Nanobody mutations against a Lolliginicoccus response regulator

The target is a response regulator transcription factor from Lolliginicoccus: MIPTTSESSSPGPRVLLYSDDRSIRDRARAALGPRLLPGSAATEHVEVATADAAVAGVERGMIDLVIADGETAPLGGMGLARQLRDEITQCPPIIVLLGRRDDRWLARWSGADGAVPLPVDPFELSQLAVELVEARTGVGAS

The starting nanobody, numbered sequentially along its chain, is: DVQLQESGGGLVQAGGSLRLSCAASGSISGFNIMGWWRQAPGKEREFVARIISSGSTSLADSVKGRFTISIDSAENTLALQMNRLKPEDTAVYYCFAVDLSRYWGQGTQVTVSS

Co-folded model of the target and the binder:
Amino acid sequence: MIPTTSESSSPGPRVLLYSDDRSIRDRARAALGPRLLPGSAATEHVEVATADAAVAGVERGMIDLVIADGETAPLGGMGLARQLRDEITQCPPIIVLLGRRDDRWLARWSGADGAVPLPVDPFELSQLAVELVEARTGVGAS
Amino acid sequence: DVQLQESGGGLVQAGGSLRLSCAASGSISGFNIMGWWRQAPGKEREFVARIISSGSTSLADSVKGRFTISIDSAENTLALQMNRLKPEDTAVYYCFAVDLSRYWGQGTQVTVSS
């Protein structure tokens, strides 16, 4: 090994996707795209189907955004959001996916930072995700 | 549904000052994030300044020391004080807010002449 290589790059954001419905996880992943933040490495998606796995994933650190399906049984994305706010000291921003647009009030009570109605509009989800992630870092990427 | 309306744009000579305001149809204290972005002709929209619900602020490097962002809860407005303006600050300035959803104003033109 002759060359010493310094791989200086901005790591891509890590997004946790919580839903027990694979089609919703697939749709959300597709909406975020392979590179959510221009100028960073590719987005890493961490998919989980249970609330316990979601909490464990966030506790391991390095999650920049949580997207939680409000329709997931039994806890639901609203319950997960509340749990993360209560239990995680530096909780990442949380977007909940709403089965009905009028469930916005429930999203507010959950402590979520964002809410996007199902079925996922890729533009709506991705732009909100960018805004929440960038606000947390304190500097806009653009 | 939330509506944002910018005001205070206009033409100003380099070195001058402007104060932009953004009025909201709902309570401004309900937004997690409020801020300003701008778009110069032929360029992509760029971040200018942000204030979050804790009161913490962030500014783009290009405007630090010249621009100040603030909230006036009594007036229910977001403000951007812009001092020592440069021709490079010429752009449409957009108010932006997040309360679960993202909201944008329609923009106000700021033109800085030499």
């Amino acid at each position: 090994m002759i060359p010493t290589t310094s791989e200086s790059s901005s790591p891509g954001p890590r997004v946790l996707l919580y839903s027990d419905d694979r089609s919703i996880r697939d749709r959300a992943r597709a909406a975020l795209g392979p590179r959510l933040l221009p100028g960073s490495a590719a987005t890493e998606h961490v998919e989980v189907a249970t609330a316990d796995a979601a909490v464990a994933g966030v506790e391991r650190g390095m999650i920049d955004l949580v997207i939680a399906d409000g329709e997931t049984a039994p806890l639901g994305g609203m319950g997960l959001a509340r749990q993360l706010r209560d239990e995680i000291t530096q909780c990442p921003p949380i977007i909940v996916l709403l089965g009905r647009r009028d469930d916005r009030w429930l999203a507010r009570w959950s402590g979520a930072d964002g809410a996007v109605p199902l079925p996922v509009d890729p533009f709506e989800l991705s732009q909100l995700a960018v805004e929440l992630v960038e606000a947390r870092t304190g500097v806009g990427a653009s | 549904d939330v509506q944002l309306q910018e005001s205070g744009g206009g033409l100003v000579q380099a070195g001058g000052s402007l104060r932009l305001s953004c009025a909201a149809s709902g309570s401004i204290s309900g937004f997690n994030i409020m801020g300003w972005w701008r778009q110069a002709p032929g360029k992509e929209r760029e971040f200018v300044a942000r204030i979050i619900s804790s009161g913490s602020t962030s500014l783009a490097d290009s405007v630090k020391g010249r621009f100040t962002i603030s909230i006036d809860s009594a007036e229910n407005t977001l403000a951007l004080q812009m001092n020592r303006l440069k021709p490079e600050d010429t752009a449409v300035y957009y108010c932006f807010a997040v309360d679960l959803s993202r909201y944008w104003g329609q923009g106000t033109q700021v033109t800085v002449s030499s």

All structures and binding effects here are computed predictions, and none is an experimental finding.

Q: What happens to predicted affinity when S58G/V98Y/Y103R is introduced into the binder?

A: It falls sharply, and the model cannot place the binder reliably. In CDR3, Y103 originally hydrogen-bonds to target R104, and V98 grazes target D113, L128 and E131; S58 in CDR2 has no lasting contact. Arginine may repel target R104 and tyrosine may crowd its site, but the effects cannot be separated.

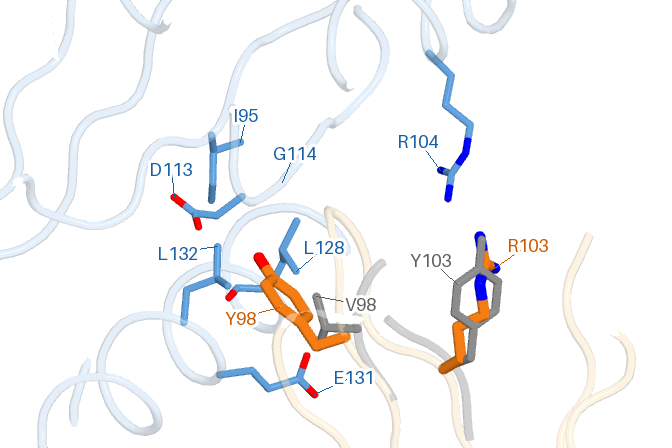
V98Y/Y103R overlaid on the earlier pose near target R104, L128 and E131, with old side chains gray, new ones orange and target residues blue. In every panel, a dashed line is a polar contact in that particular model; the text goes by what most predictions agree on, which may be fewer bonds.

Q: Is the L100A design predicted to bind less or more avidly than the current lead, the starting nanobody?

A: Far less avidly, with no dependable binding mode. L100 in CDR3 nestles against target R104, A107, R108, G114 and A115, and pairs backbones with A115. Alanine can make the same backbone hydrogen bond, so the missing hydrophobic bulk is the likely cause.

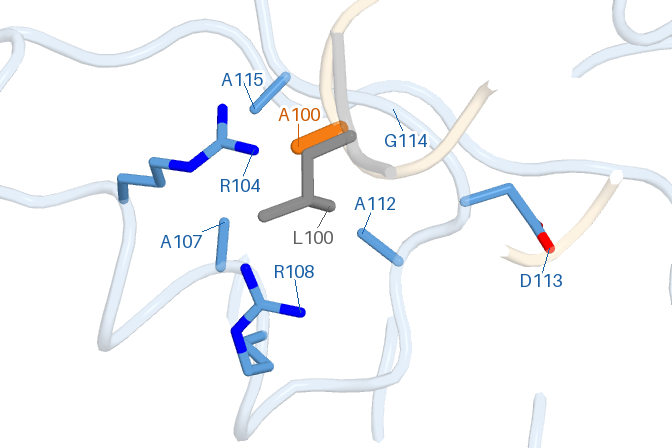
L100A overlaid on the earlier pose near target R104, R108 and A115.

Q: What's the predicted binding verdict on I33R?

A: Unfavorable: much weaker binding and an uncertain placement. I33 in CDR1 rests on L132 and A135 of a target helix. This nonpolar patch probably suits a long, charged side chain poorly.

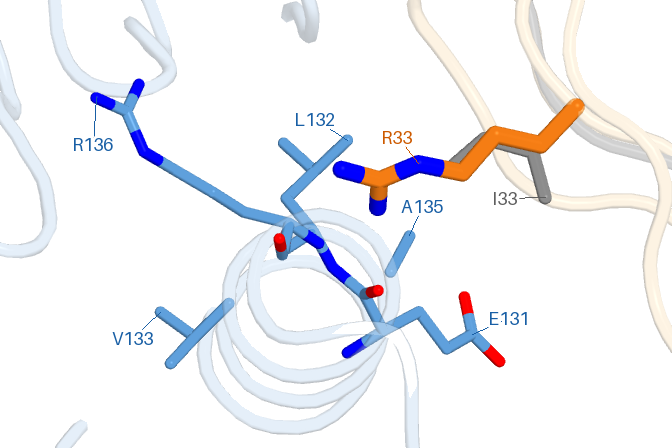
I33R overlaid on the earlier pose near target L132 and A135.

Q: How does predicted affinity respond to D99A?

A: It drops steeply, and no convincing complex emerges. D99 in CDR3 forms salt bridges with target R104 and R108, plus a backbone hydrogen bond to R104. Alanine cannot pair with these arginines, which suggests that the negative charge anchors the loop.

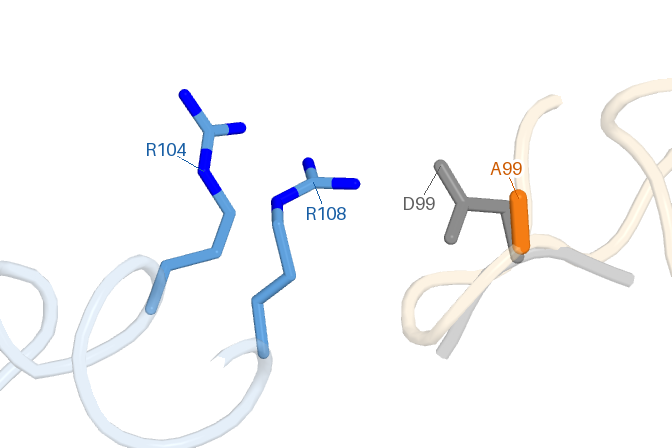
D99A with target R104 and R108.

Q: Does L100F make the modelled binding less or more avid?

A: Much less avid, and the binder has no well-defined position. Phenylalanine keeps the hydrophobic character of leucine, but its rigid ring may not fit between the target's R104–R108 helix and G114–A115 strand. Together with L100A, this points to a site selective for size and shape.

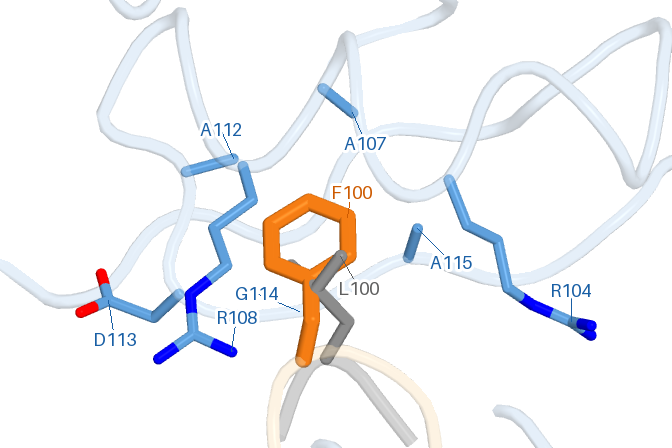
L100F with target R104, R108, G114 and A115.

Q: What's the computed verdict on I33Y?

A: Unfavorable: far weaker binding, without a trustworthy pose. Tyrosine puts a broad ring where compact isoleucine meets target L132 and A135. Like arginine, it may be too large there.

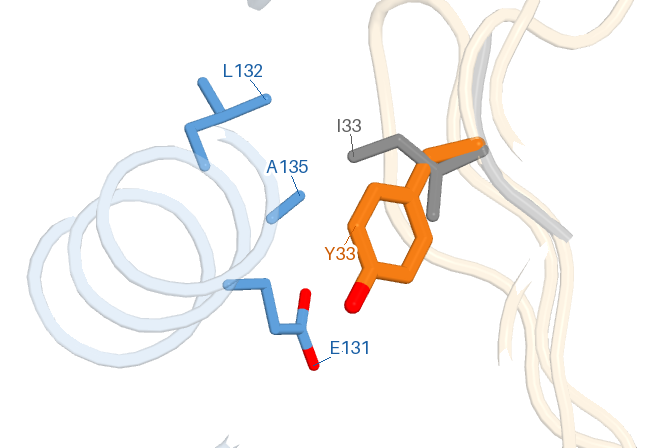
I33Y overlaid on the earlier pose near target E131, L132 and A135.

Q: What happens to modelled affinity with F96I/L100F/R102K?

A: It plunges, leaving the placement unresolved. In the lead's CDR3, F96 lies against target E131, while R102 touches and hydrogen-bonds to target Q127. L100F is already very damaging alone, so this design says little about the other two mutations.

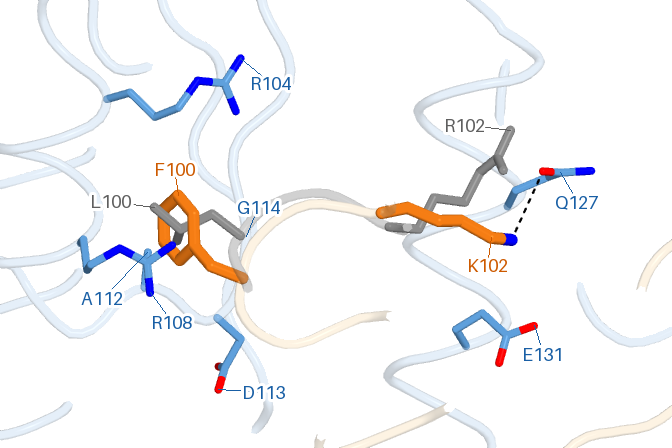
L100F/R102K with target R104, R108, Q127 and E131.

Q: Is R50Q/D99W/S101E expected to bind less or more avidly than the current lead?

A: Far less avidly, with no credible docking. R50 in CDR2 originally leans on target E134 and A135, and S101 in CDR3 brushes target R104 and A115. Tryptophan removes the charge behind D99's salt bridges, a plausible cause given D99A, though all three mutations may contribute.

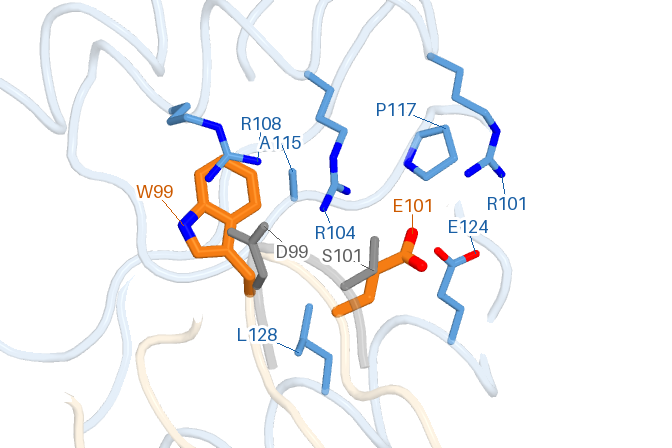
D99W/S101E overlaid on the earlier pose near target R104, R108 and A115.

Q: What's the predicted verdict on F96W/V98H/L100S?

A: Unfavorable: much weaker binding, and the model settles on no arrangement. The mutations enlarge the binder side chains near target E131 and L128 and put a small, polar serine in the leucine's site. That last change echoes L100A, but is not isolated here.

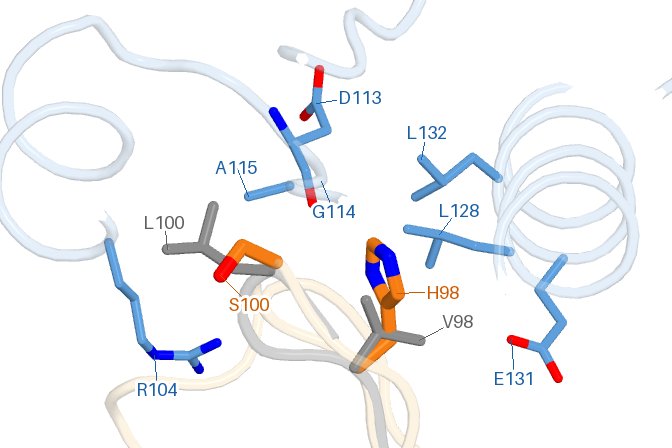
V98H/L100S overlaid on the earlier pose near target R104, A115 and L128.

Q: What does R50Y do to predicted affinity?

A: Affinity falls a long way, and the pose becomes unreliable. A stiff aromatic ring may be harder to accommodate against target E134 and A135 than the flexible arginine it replaces.

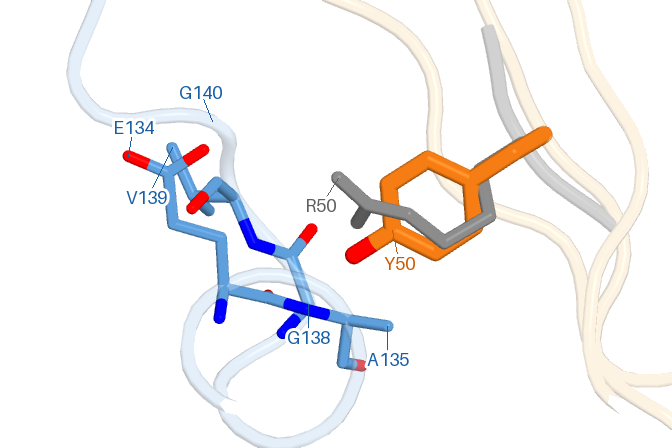
R50Y overlaid on the earlier pose near target E134 and A135.

Q: Does the model have I33M binding less or more avidly than the current lead?

A: Much less avidly, with no clear binding mode. Methionine is nonpolar too, so hydrophobicity alone seems insufficient at target L132 and A135. All three replacements are longer than isoleucine and lack its beta branch, suggesting that shape matters.

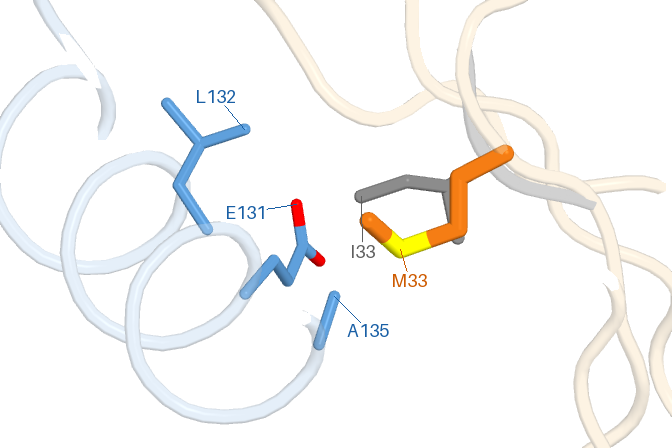
I33M overlaid on the earlier pose near target L132 and A135.

Q: What's the modelled binding verdict on R50N?

A: Favorable: stronger binding, and this design becomes the current lead. Where arginine presses on target E134 and A135, asparagine only skims them and E131. The binder's framework gains contacts, with W37 meeting target V130 and E131, and F47 meeting V130. The shorter side chain may let that face approach the helix.

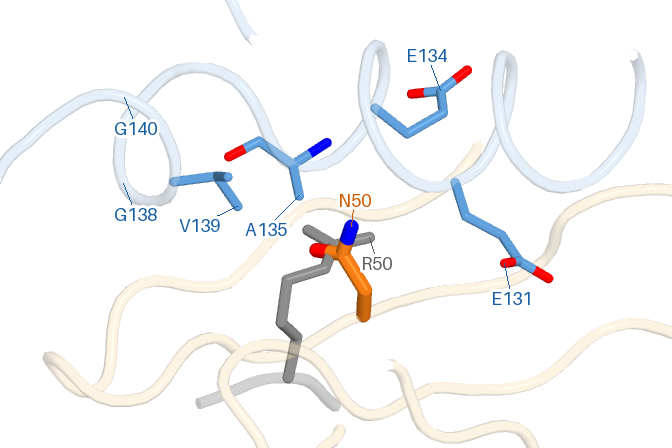
R50N with target E131, E134 and A135.

Q: What happens to predicted affinity when S29D/N50R/R102I is introduced into this lead?

A: It rises greatly, and this becomes the current lead, with arginine back at position 50. In the R50N design, binder R102 forms salt bridges with target E124 and E131, hydrogen-bonds to Q127 and lies against Q127, L128 and E131. I102 simply packs against Q127 and L128, and the restored R50 now makes a salt bridge to E131 while resting on E134 and A135.

Binder I33 gains contact with target E131, and framework W104 with target F123 and Q127. Binder W37 loses its packing on E131, and F47 leaves V130 and E134. Position 29 in CDR1 has no steady contact before or after. Isoleucine may suit the nonpolar L128 while freeing E131 for R50, but no mutation can be credited alone.

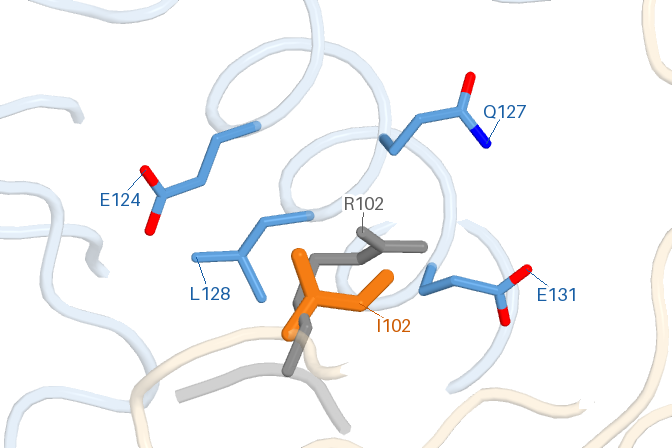
R102I with target E124, Q127, L128 and E131.

Q: Is S58G/V98E/L100P predicted to bind less or more avidly than this new lead?

A: Far less avidly, and no reliable complex forms in the model. In the lead, S58 grazes target G138 and A141, and V98 sits on target L128. Glutamate brings charge to that nonpolar contact, while proline lacks a backbone NH and could disrupt pairing with target A115. Either might be responsible.

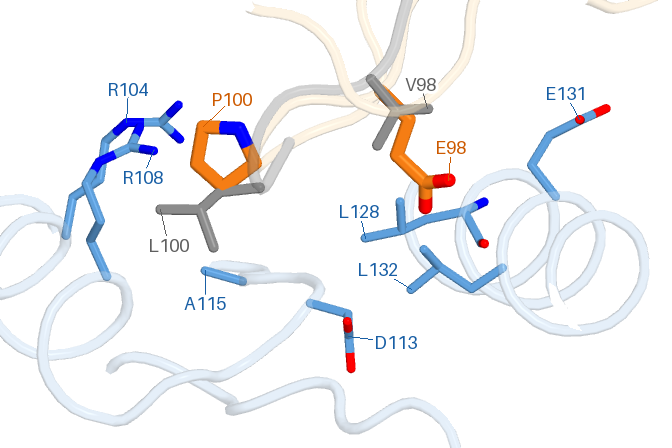
V98E/L100P overlaid on the earlier pose near target R104, A115 and L128.

Q: What's the computed verdict on I33M/L59Y/I102V?

A: Unfavorable: much weaker binding. Position 59 in CDR2, previously without steady contact, now pairs backbones with target G140 and touches S142, and binder R50 adds a salt bridge to target E134. However, M33 loses target L132 and V102 loses target Q127. Binder I52, V98 and W104 also lose their packing on target A135, L128 and F123, respectively. Contacts at the target's tail apparently cannot replace those along the helix, though the mutations' shares are unknown.

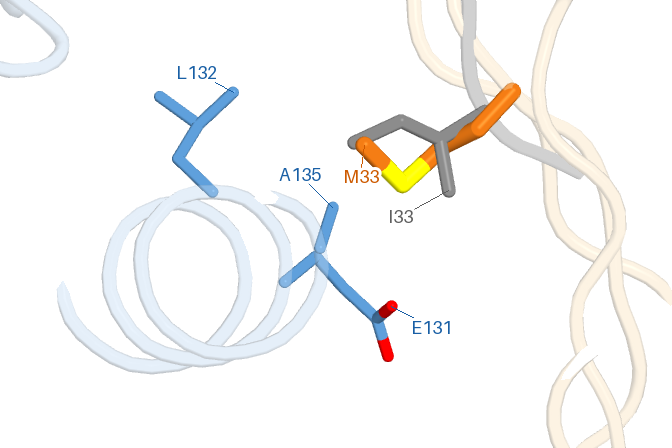
I33M with target E131, L132 and A135.

Q: How does F96R affect predicted affinity?

A: It falls steeply. Arginine trades the ring's packing against target E131 for a salt bridge, and binder R50 gains one with target E134. Meanwhile, binder I33 loses target L132, and binder W37 loses both target V130 and the hydrogen bond it makes to E131 in the lead. The ring seems to support neighboring contacts that are worth more than extra charge pairs.

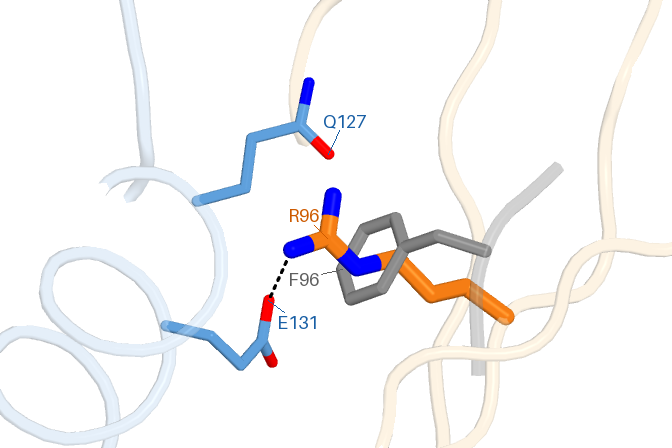
F96R with target Q127 and E131.

Q: Is I52T expected to bind less or more avidly than the current lead?

A: About equally avidly, so the lead stands. I52 in CDR2 packs against target A135, which the smaller, more polar threonine hardly reaches. That contact appears to contribute little.

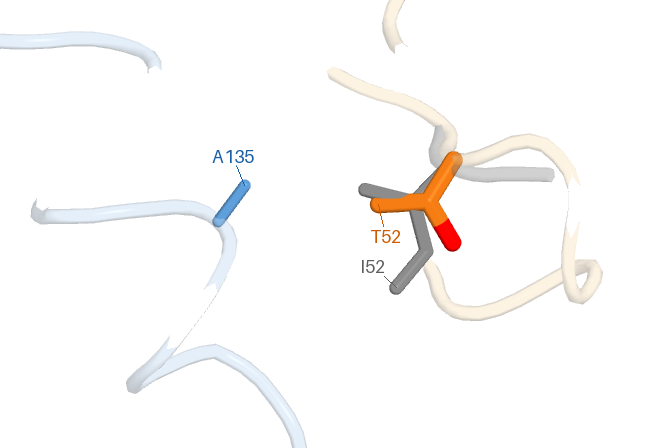
I52T with target A135.

Q: What's the predicted binding verdict on S58L/V98N/L100M?

A: Unfavorable: far weaker binding, with the binder's position left uncertain. Leucine adds bulk near the target's tail, asparagine puts a polar group by target L128, and methionine reshapes the contact with target R104, R108 and G114. The result fits a preference for leucine at position 100 without isolating it.

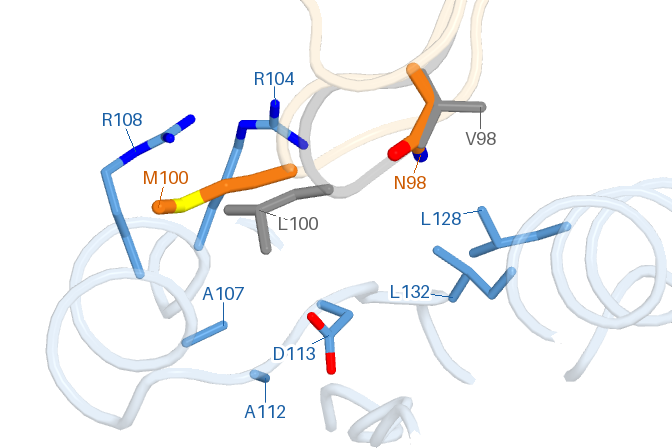
V98N/L100M overlaid on the earlier pose near target R104, R108 and L128.

Q: Which design is best overall?

A: The S29D/N50R/R102I design, which differs from the start only by S29D/R102I because position 50 reverts. It is predicted to bind far more strongly than the starting nanobody, with a confidently modelled interface.

Its sequence is: DVQLQESGGGLVQAGGSLRLSCAASGSIDGFNIMGWWRQAPGKEREFVARIISSGSTSLADSVKGRFTISIDSAENTLALQMNRLKPEDTAVYYCFAVDLSIYWGQGTQVTVSS

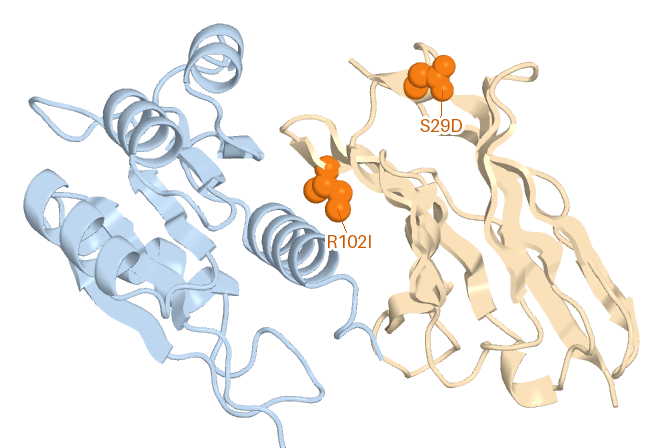
The final complex, with the target pale blue, the binder pale orange and side chains that differ from the start as orange spheres.

Q: What does this target want from a binder?

A: The predictions favor a CDR3 anchored by an acidic D99, which pairs with target R108, and by leucine at position 100, which fits against target R104, R108 and G114 and pairs backbones with A115. Binder S101 and Y103 add hydrogen bonds to target R104.

Along the target's F123–A135 helix, they favor compact, branched I33 against L132 and A135, and aromatic F96 against E131. The best design also has nonpolar V98 and I102 on target L128, R50 paired with target E131, and framework W37 and W104 against the same helix. Support for I102 with R50 comes from a combined change, and asparagine at position 50 is favored over arginine when position 102 is still arginine. Position 52 tolerates threonine.

The predictions argue against removing the charge at position 99, shrinking or enlarging L100, lengthening I33, placing tyrosine at position 50, or giving up close packing at position 96 for another salt bridge.